A tyrosine on one helix of the Lactobacillus PTS sugar transporter subunit IIA meets a strand and two loops of the 77-residue minibinder examined here. Nearby, the same binder strand pairs with a strand of this target through backbone hydrogen bonds.

Target sequence: MDNFLIVSHGEYAKATLASCEMIAGKLSNVKAIAFKQTMNQDDLLDEIAQTAESFEQVPTIIVDIAGGTPANAALRYYCGYCWRHSSECCITLPTDSS

Starting binder: SVTPAIIKPDRVITLTFRRDRIIIRVYDMRSGRLREEATLPPDAGFREIARKLKEIAGIPRKAALLAYRTGLLVRNQ

In silico complex, binder last:
């Protein structure tokens, strides 16, 4: 079964997951992380990595904004994961600036 | 425009909700190259978006439904 980690600016992902779970029951394969104003990208990366350890396999990560800090933290997490498994994977997503 | 993303070990999928269209792009994680791109009408709903995600990005319907339930596959009003 695929595992999912939802990462959003602020509490949006946590609140939305909680609402889904009220309707559908607990989703043990889904977790949510809030990117808070007090956090930097390294803090978020640490939380992503720690949460991902609870899954049997690397989760699919869903973020609210492709160019934002959650997206970059998720990419860095996968870059570290690929390094441990002898893969090159350091991608920078195109920004929407142009 | 809002550009949510679905990030997997091997690929990154972005969805761009523009006034005139919805754009789905698939990037290779290792190279960063654009591998697939599709457009949909700006009023495309969940069923059409989910079908396209499965077709070009290999995203199973369960993942698309989760993204939809969390508000990531709908045009923000």
């Amino acid at each position: 079964m695929d595992n999912f980690l939802i990462v959003s600016h602020g509490e949006y992902a946590k609140a939305t997951l909680a609402s889904c779970e009220m309707i559908a029951g607990k989703l043990s394969n889904v977790k949510a992380i809030a990117f808070k104003q007090t956090m930097n990208q390294d803090d978020l990366l640490d939380e992503i990595a720690q949460t991902a350890e609870s899954f049997e396999q690397v989760p699919t990560i869903i973020v609210d904004i492709a160019g934002g800090t959650p997206a970059n933290a998720a990419l860095r997490y996968y870059c570290g994961y690929c390094w441990r498994h002898s893969s090159e994977c350091c991608i920078t997503l195109p920004t929407d600036s142009s | 425009s809002v550009t949510p993303a679905i990030i997997k070990p091997d690929r990154v999928i972005t969805l761009t909700f523009r006034r005139d269209r919805i754009i789905i792009r698939v990037y290779d994680m290792r190279s960063g190259r654009l591998r697939e791109e599709a457009t949909l009408p700006p009023d495309a709903g969940f069923r059409e978006i989910a079908r396209k995600l499965k077709e070009i990005a290999g995203i199973p319907r369960k993942a698309a439904l989760l993204a939809y339930r969390t508000g990531l596959l709908v045009r923000n009003q």

All structures and effects on binding are computed rather than measured, and may be mistaken. Each design makes swaps in the parent, the best binder up to that point.

Swapping proline 4 to leucine and alanine 63 to arginine gives a design predicted to bind far more loosely than the parent. Binder Pro4 only grazes target residues 63 to 65, while binder Ala63, on the second helix, rests against target Phe4. The variant cannot be placed reliably. A long, charged arginine may suit that aromatic surface poorly, but either swap could be responsible.

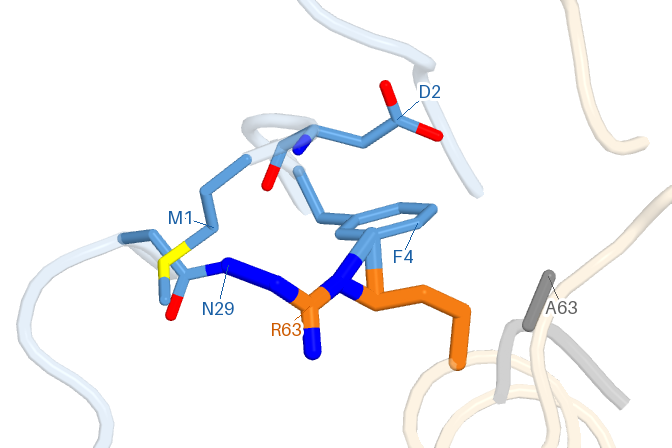
Alanine 63 to arginine near target Asp2, Phe4 and Asn29, with the old side chain gray, the new one orange and target residues blue. Dashes in these pictures mark polar contacts in a single prediction; the description keeps to bonds found in a majority of the models.

If the binder is given threonine 70 to leucine and valine 74 to leucine, it is predicted to bind far better. Thr70 touches target Ile6 and Thr16 and makes a backbone hydrogen bond to Tyr12. In a shifted pose, Leu70 lies against target Tyr12, Val63 and Asp64, and Leu74 reaches Tyr12 and Asp64, where valine had no lasting contact. The longer nonpolar side chains plausibly fill the space between helix and target. This design becomes the parent.

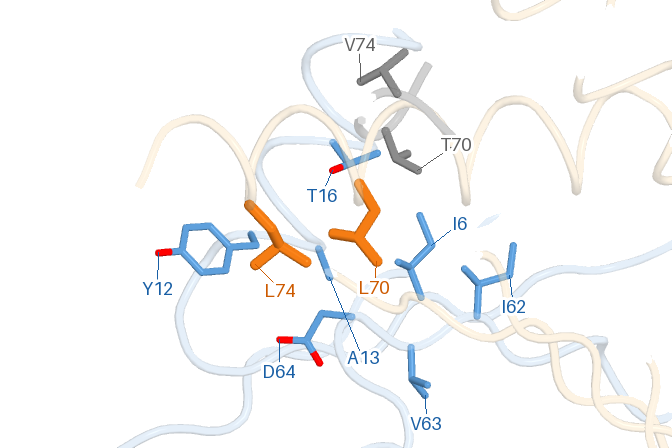
Threonine 70 to leucine and valine 74 to leucine, with target Tyr12, Thr16, Val63 and Asp64.

Changing arginine 75 to methionine is expected to improve binding. Neither side chain holds a contact with the target, and elsewhere binder Met29 and Arg69 part from target Tyr78 and Cys20, respectively. The contacts do not explain the gain. Met75 is carried forward.

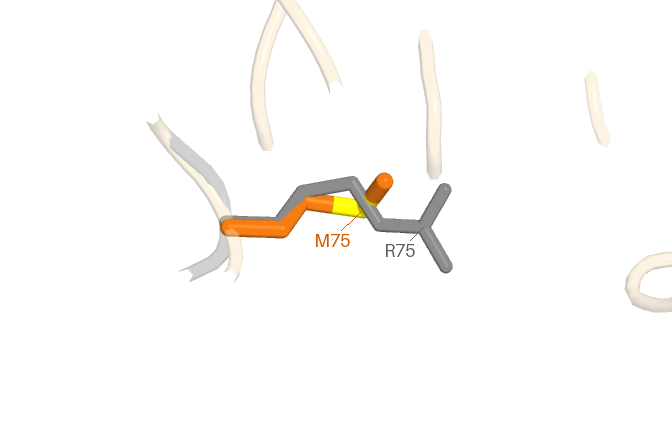
Arginine 75 to methionine, with no target residue close enough to draw.

Together, isoleucine 7 to glutamate and arginine 30 to glutamate render the binder far less potent in predicted binding. Ile7 pairs its backbone with target Ile61 and nestles among Ile61, Val63 and Tyr78, while Arg30 forms a salt bridge with target Glu88. No dependable pose emerges for the variant. Burying a charge at position 7 is a likely cost, and repulsion between Glu30 and target Glu88 could add to it.

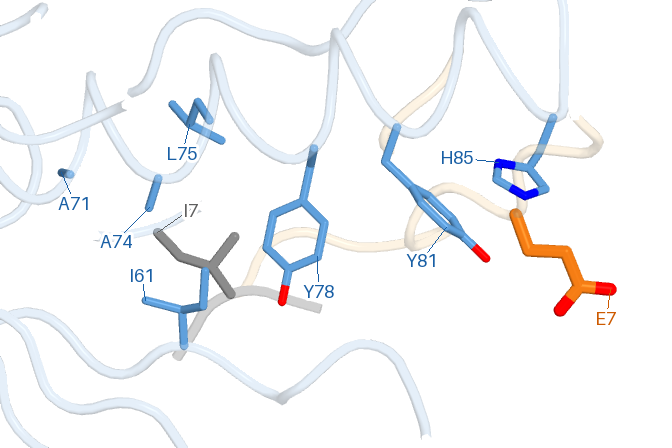
Isoleucine 7 to glutamate, laid onto the parent's pose, among target Ile61, Leu75 and Tyr78.

For the arginine 30 to leucine variant, the modelled interface binds about as well as before. Leucine still touches target Glu88 but gives up the salt bridge, suggesting that this charge pair contributes little. The parent is retained.

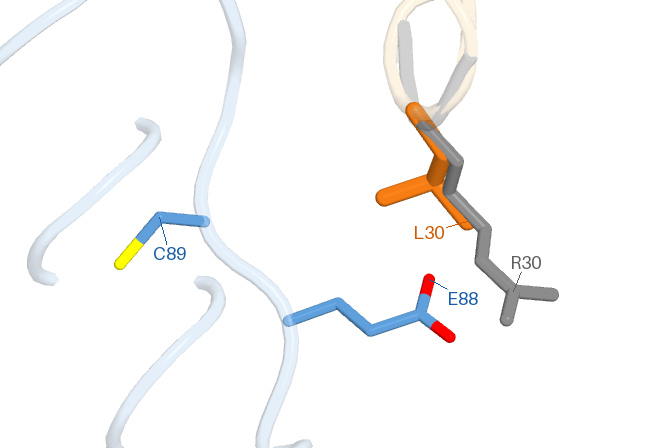
Arginine 30 to leucine beside target Glu88 and Cys89.

Were the binder to revert leucine 70 to threonine, the predicted result would be a large loss of binding. Threonine keeps the contact with target Asp64 but loses Tyr12 and Val63, and new hydrogen bonds from binder Arg69 and Gln77 do not compensate. This single swap isolates the value of Leu70, which probably lies in its greater nonpolar reach. Leucine stays.

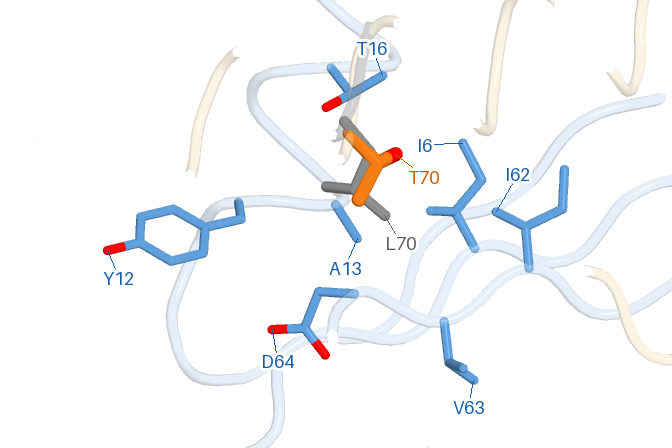
Leucine 70 to threonine near target Tyr12, Val63 and Asp64.

Swapping arginine 69 to leucine and leucine 70 to arginine yields a complex computed to be far looser than the parent's. Position 69 only brushes the target with either residue, whereas Arg70 keeps none of leucine's contacts. The pose moves, and binder Ala63 and Leu66 leave target Phe4. The result fits a need for leucine's nonpolar bulk at position 70, although the two swaps are not separated.

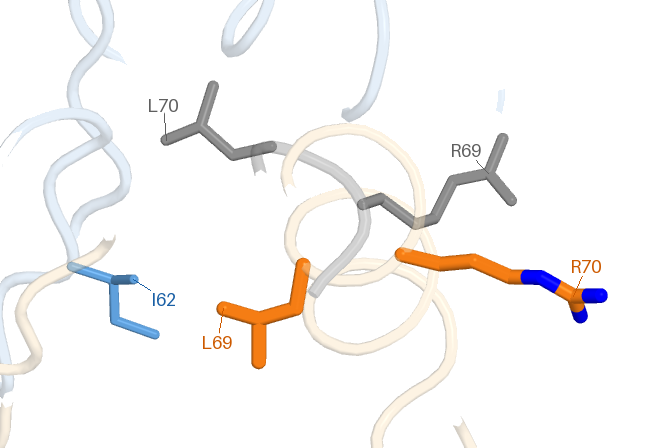
Arginine 69 to leucine and leucine 70 to arginine near target Ile62, with the parent laid onto the new pose.

Given alanine 5 to isoleucine and leucine 73 to serine, the binder is expected to bind worse. Ile5 preserves the backbone hydrogen bond to target Val63 and adds packing against Val63, Ile65, Ala66 and Leu93. Ser73, however, only skims target Tyr12, on which Leu73 rested. Uncovering that ring may outweigh the added packing, or isoleucine may itself fit poorly. Neither swap is kept.

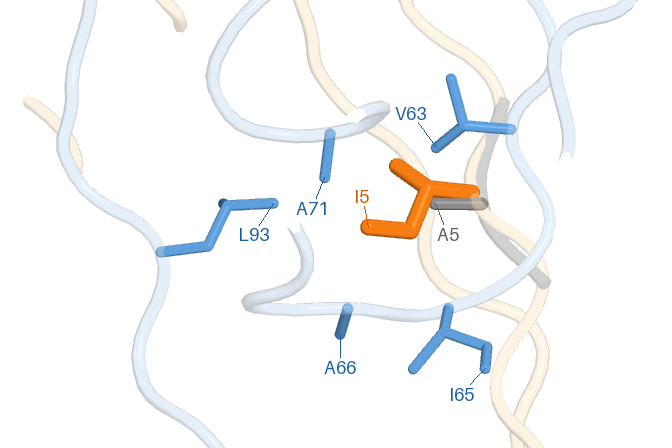
Alanine 5 to isoleucine among target Val63, Ile65, Ala66 and Leu93.

Changing arginine 25 to lysine is expected to leave binding much as it is. In this parent, arginine scarcely reaches target Asp96, and lysine makes no lasting contact. The swap conserves charge at the rim, where little seems to be at stake, and is not adopted.

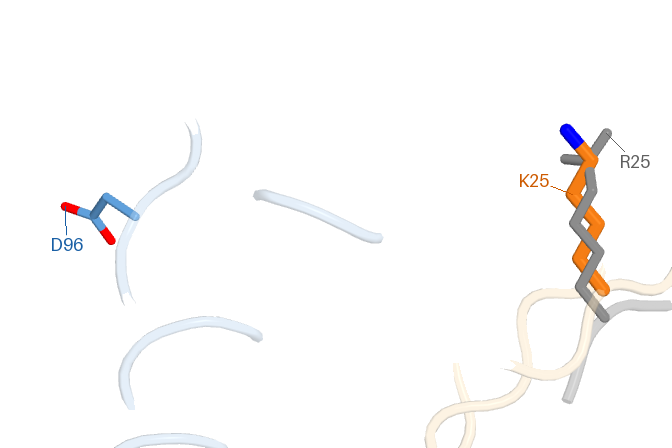
Arginine 25 to lysine near target Asp96.

Aspartate 28 to phenylalanine with arginine 30 to lysine renders the binder neither clearly more nor less potent in the prediction. Both residues at position 28 merely graze target Ile91. Lys30 loses the salt bridge to target Glu88, which again appears dispensable. The parent stands.

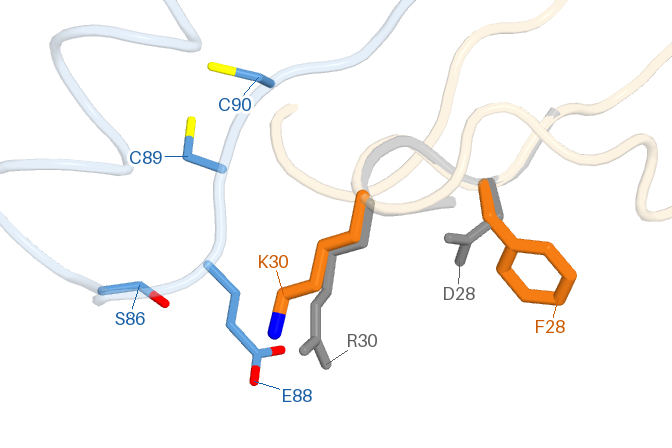
Aspartate 28 to phenylalanine and arginine 30 to lysine, with target Ser86, Glu88, Cys89 and Cys90.

For the lysine 8 to arginine variant, computed binding is essentially unchanged. Arginine lies against target Thr60 as lysine does and adds a hydrogen bond to it. Such a bond may gain little because it replaces bonds to water. Lys8 remains.

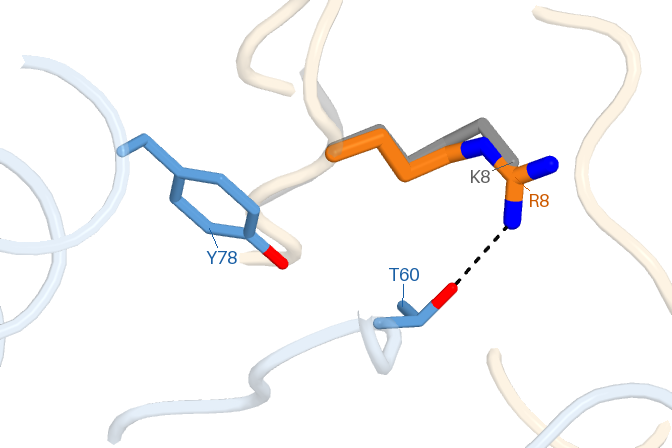
Lysine 8 to arginine beside target Thr60 and Tyr78.

Were the binder to take on isoleucine 7 to leucine and lysine 8 to serine, no appreciable change in binding would be expected. Leu7 retains the backbone hydrogen bonds and the packing with target Val63 and Tyr78, trading packing on Ile61 for Ala74 and Leu75. Ser8 lets go of target Thr60. Position 7 thus seems to accept another aliphatic shape, and position 8 a small residue, but the parent is kept.

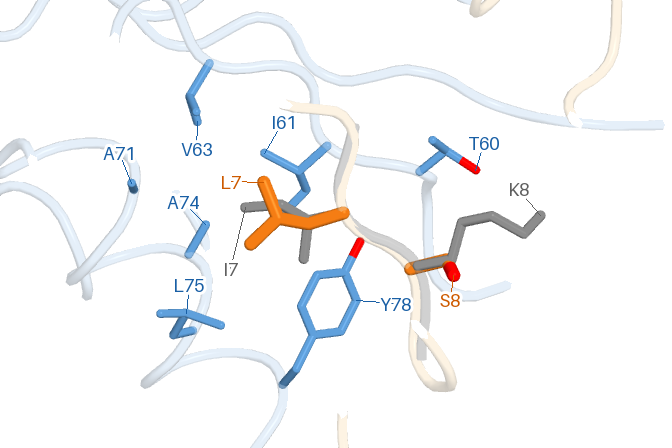
Isoleucine 7 to leucine and lysine 8 to serine, with target Thr60, Ile61, Val63, Leu75 and Tyr78.

Swapping alanine 5 to phenylalanine and arginine 69 to tryptophan makes predicted binding far looser than the parent's. Trp69 turns glancing contacts into packing against target Thr16, Ser19 and Cys20, reaches Ile23 and hydrogen-bonds to Ser19. Phe5 adds packing on target Val63 and Ala66, but binder Thr3 loses both its backbone hydrogen bond and its packing with Ala66. Bulk at position 5 may pry up the end of the strand, though tryptophan could share the blame.

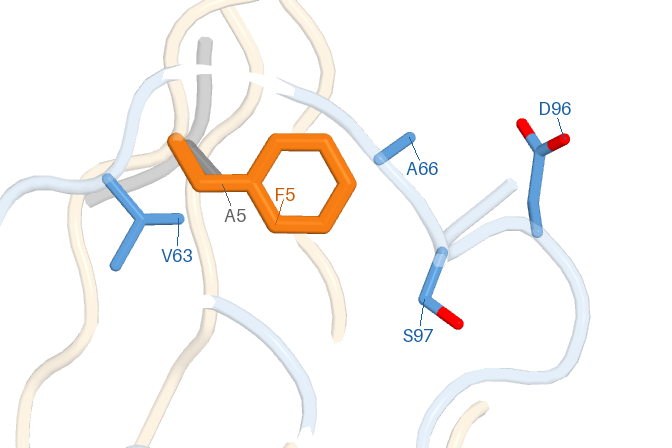
Alanine 5 to phenylalanine near target Val63, Ala66, Asp96 and Ser97.

If the binder receives isoleucine 7 to aspartate and leucine 74 to methionine, it is predicted to bind far worse. The variant has no trustworthy pose. As with glutamate, an acid at position 7 would face the nonpolar patch around target Ile61, Val63 and Tyr78, a plausible cause. Replacing Leu74, which covers target Tyr12 and Asp64, may also contribute.

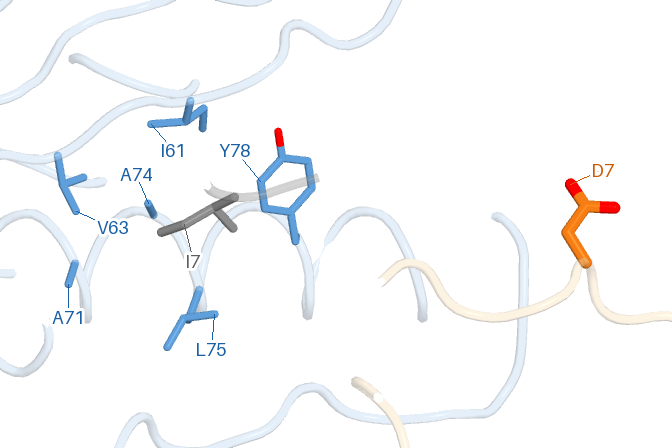
Isoleucine 7 to aspartate, laid onto the parent's pose, among target Ile61, Val63 and Tyr78.

Combining arginine 25 to serine with alanine 63 to valine is expected to weaken binding greatly. Ser25 gives up only a faint contact with target Asp96. The new valine keeps target Phe4 and adds Ile62, but binder Lys62 and Leu66 come off Phe4, and Leu70 comes off target Val63. A branched side chain may wedge the helix away. The earlier arginine at this position fits that reading, although neither swap appears alone.

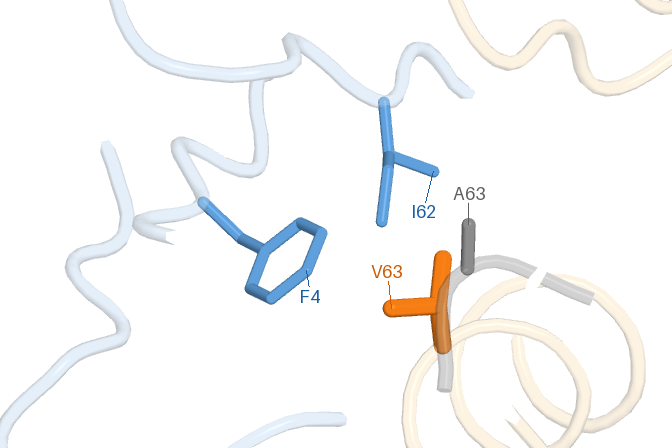
Alanine 63 to valine beside target Phe4 and Ile62.

Lysine 62 to glutamine with leucine 66 to isoleucine renders the binder more potent in modelled binding. Gln62 stays on target Phe4 and makes a hydrogen bond to Asn29. Ile66 keeps leucine's contacts with target Phe4, Ile6 and Ile62 and adds Val30. Binder Pro60 also joins target Phe4, while Ile7 and Leu70 shed some packing. The helix may sit more snugly on the target's nonpolar strands, but neither swap can be credited separately. Both are kept.

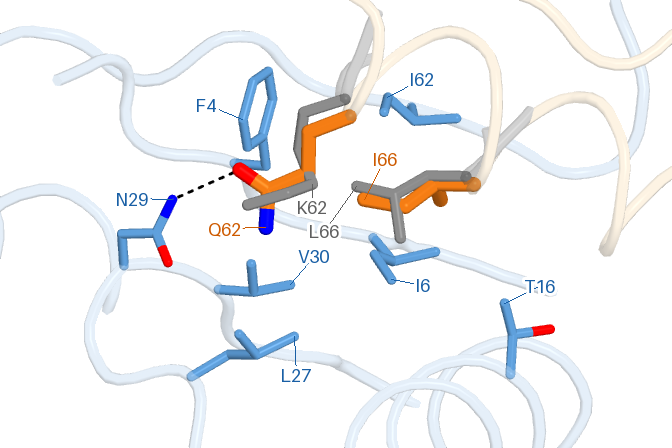
Lysine 62 to glutamine and leucine 66 to isoleucine, with target Phe4, Ile6, Asn29, Val30 and Ile62.

This last design is the best overall. It carries Gln62, Ile66, Leu70, Leu74 and Met75, has a confidently modelled interface, and is predicted to bind far better than the starting binder.

Final binder: SVTPAIIKPDRVITLTFRRDRIIIRVYDMRSGRLREEATLPPDAGFREIARKLKEIAGIPRQAALIAYRLGLLLMNQ

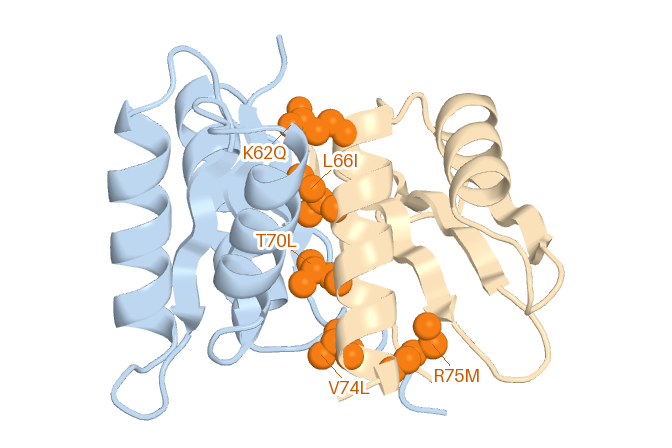
The final complex, with the target pale blue, the binder pale orange and side chains that differ from the start as orange spheres.

The predictions favor a binder that grips this target with a paired strand and a largely nonpolar helix face. Binder positions 3, 5 and 7 supply backbone hydrogen bonds to target Ala66, Val63 and Ile61, with a small alanine at 5 and isoleucine or leucine at 7 against target Tyr78. On the helix, the favored set is glutamine at 62, alanine at 63 and isoleucine at 66 around target Phe4, and leucines at 70, 73 and 74 around target Tyr12, with the clearest evidence for Leu70. Methionine is favored at 75 for no evident structural reason, while positions 8, 28 and 30 appear tolerant. The predictions argue against threonine or arginine at 70 and, from paired swaps only, against acids at 7, larger residues at 5 or 63, and serine at 73.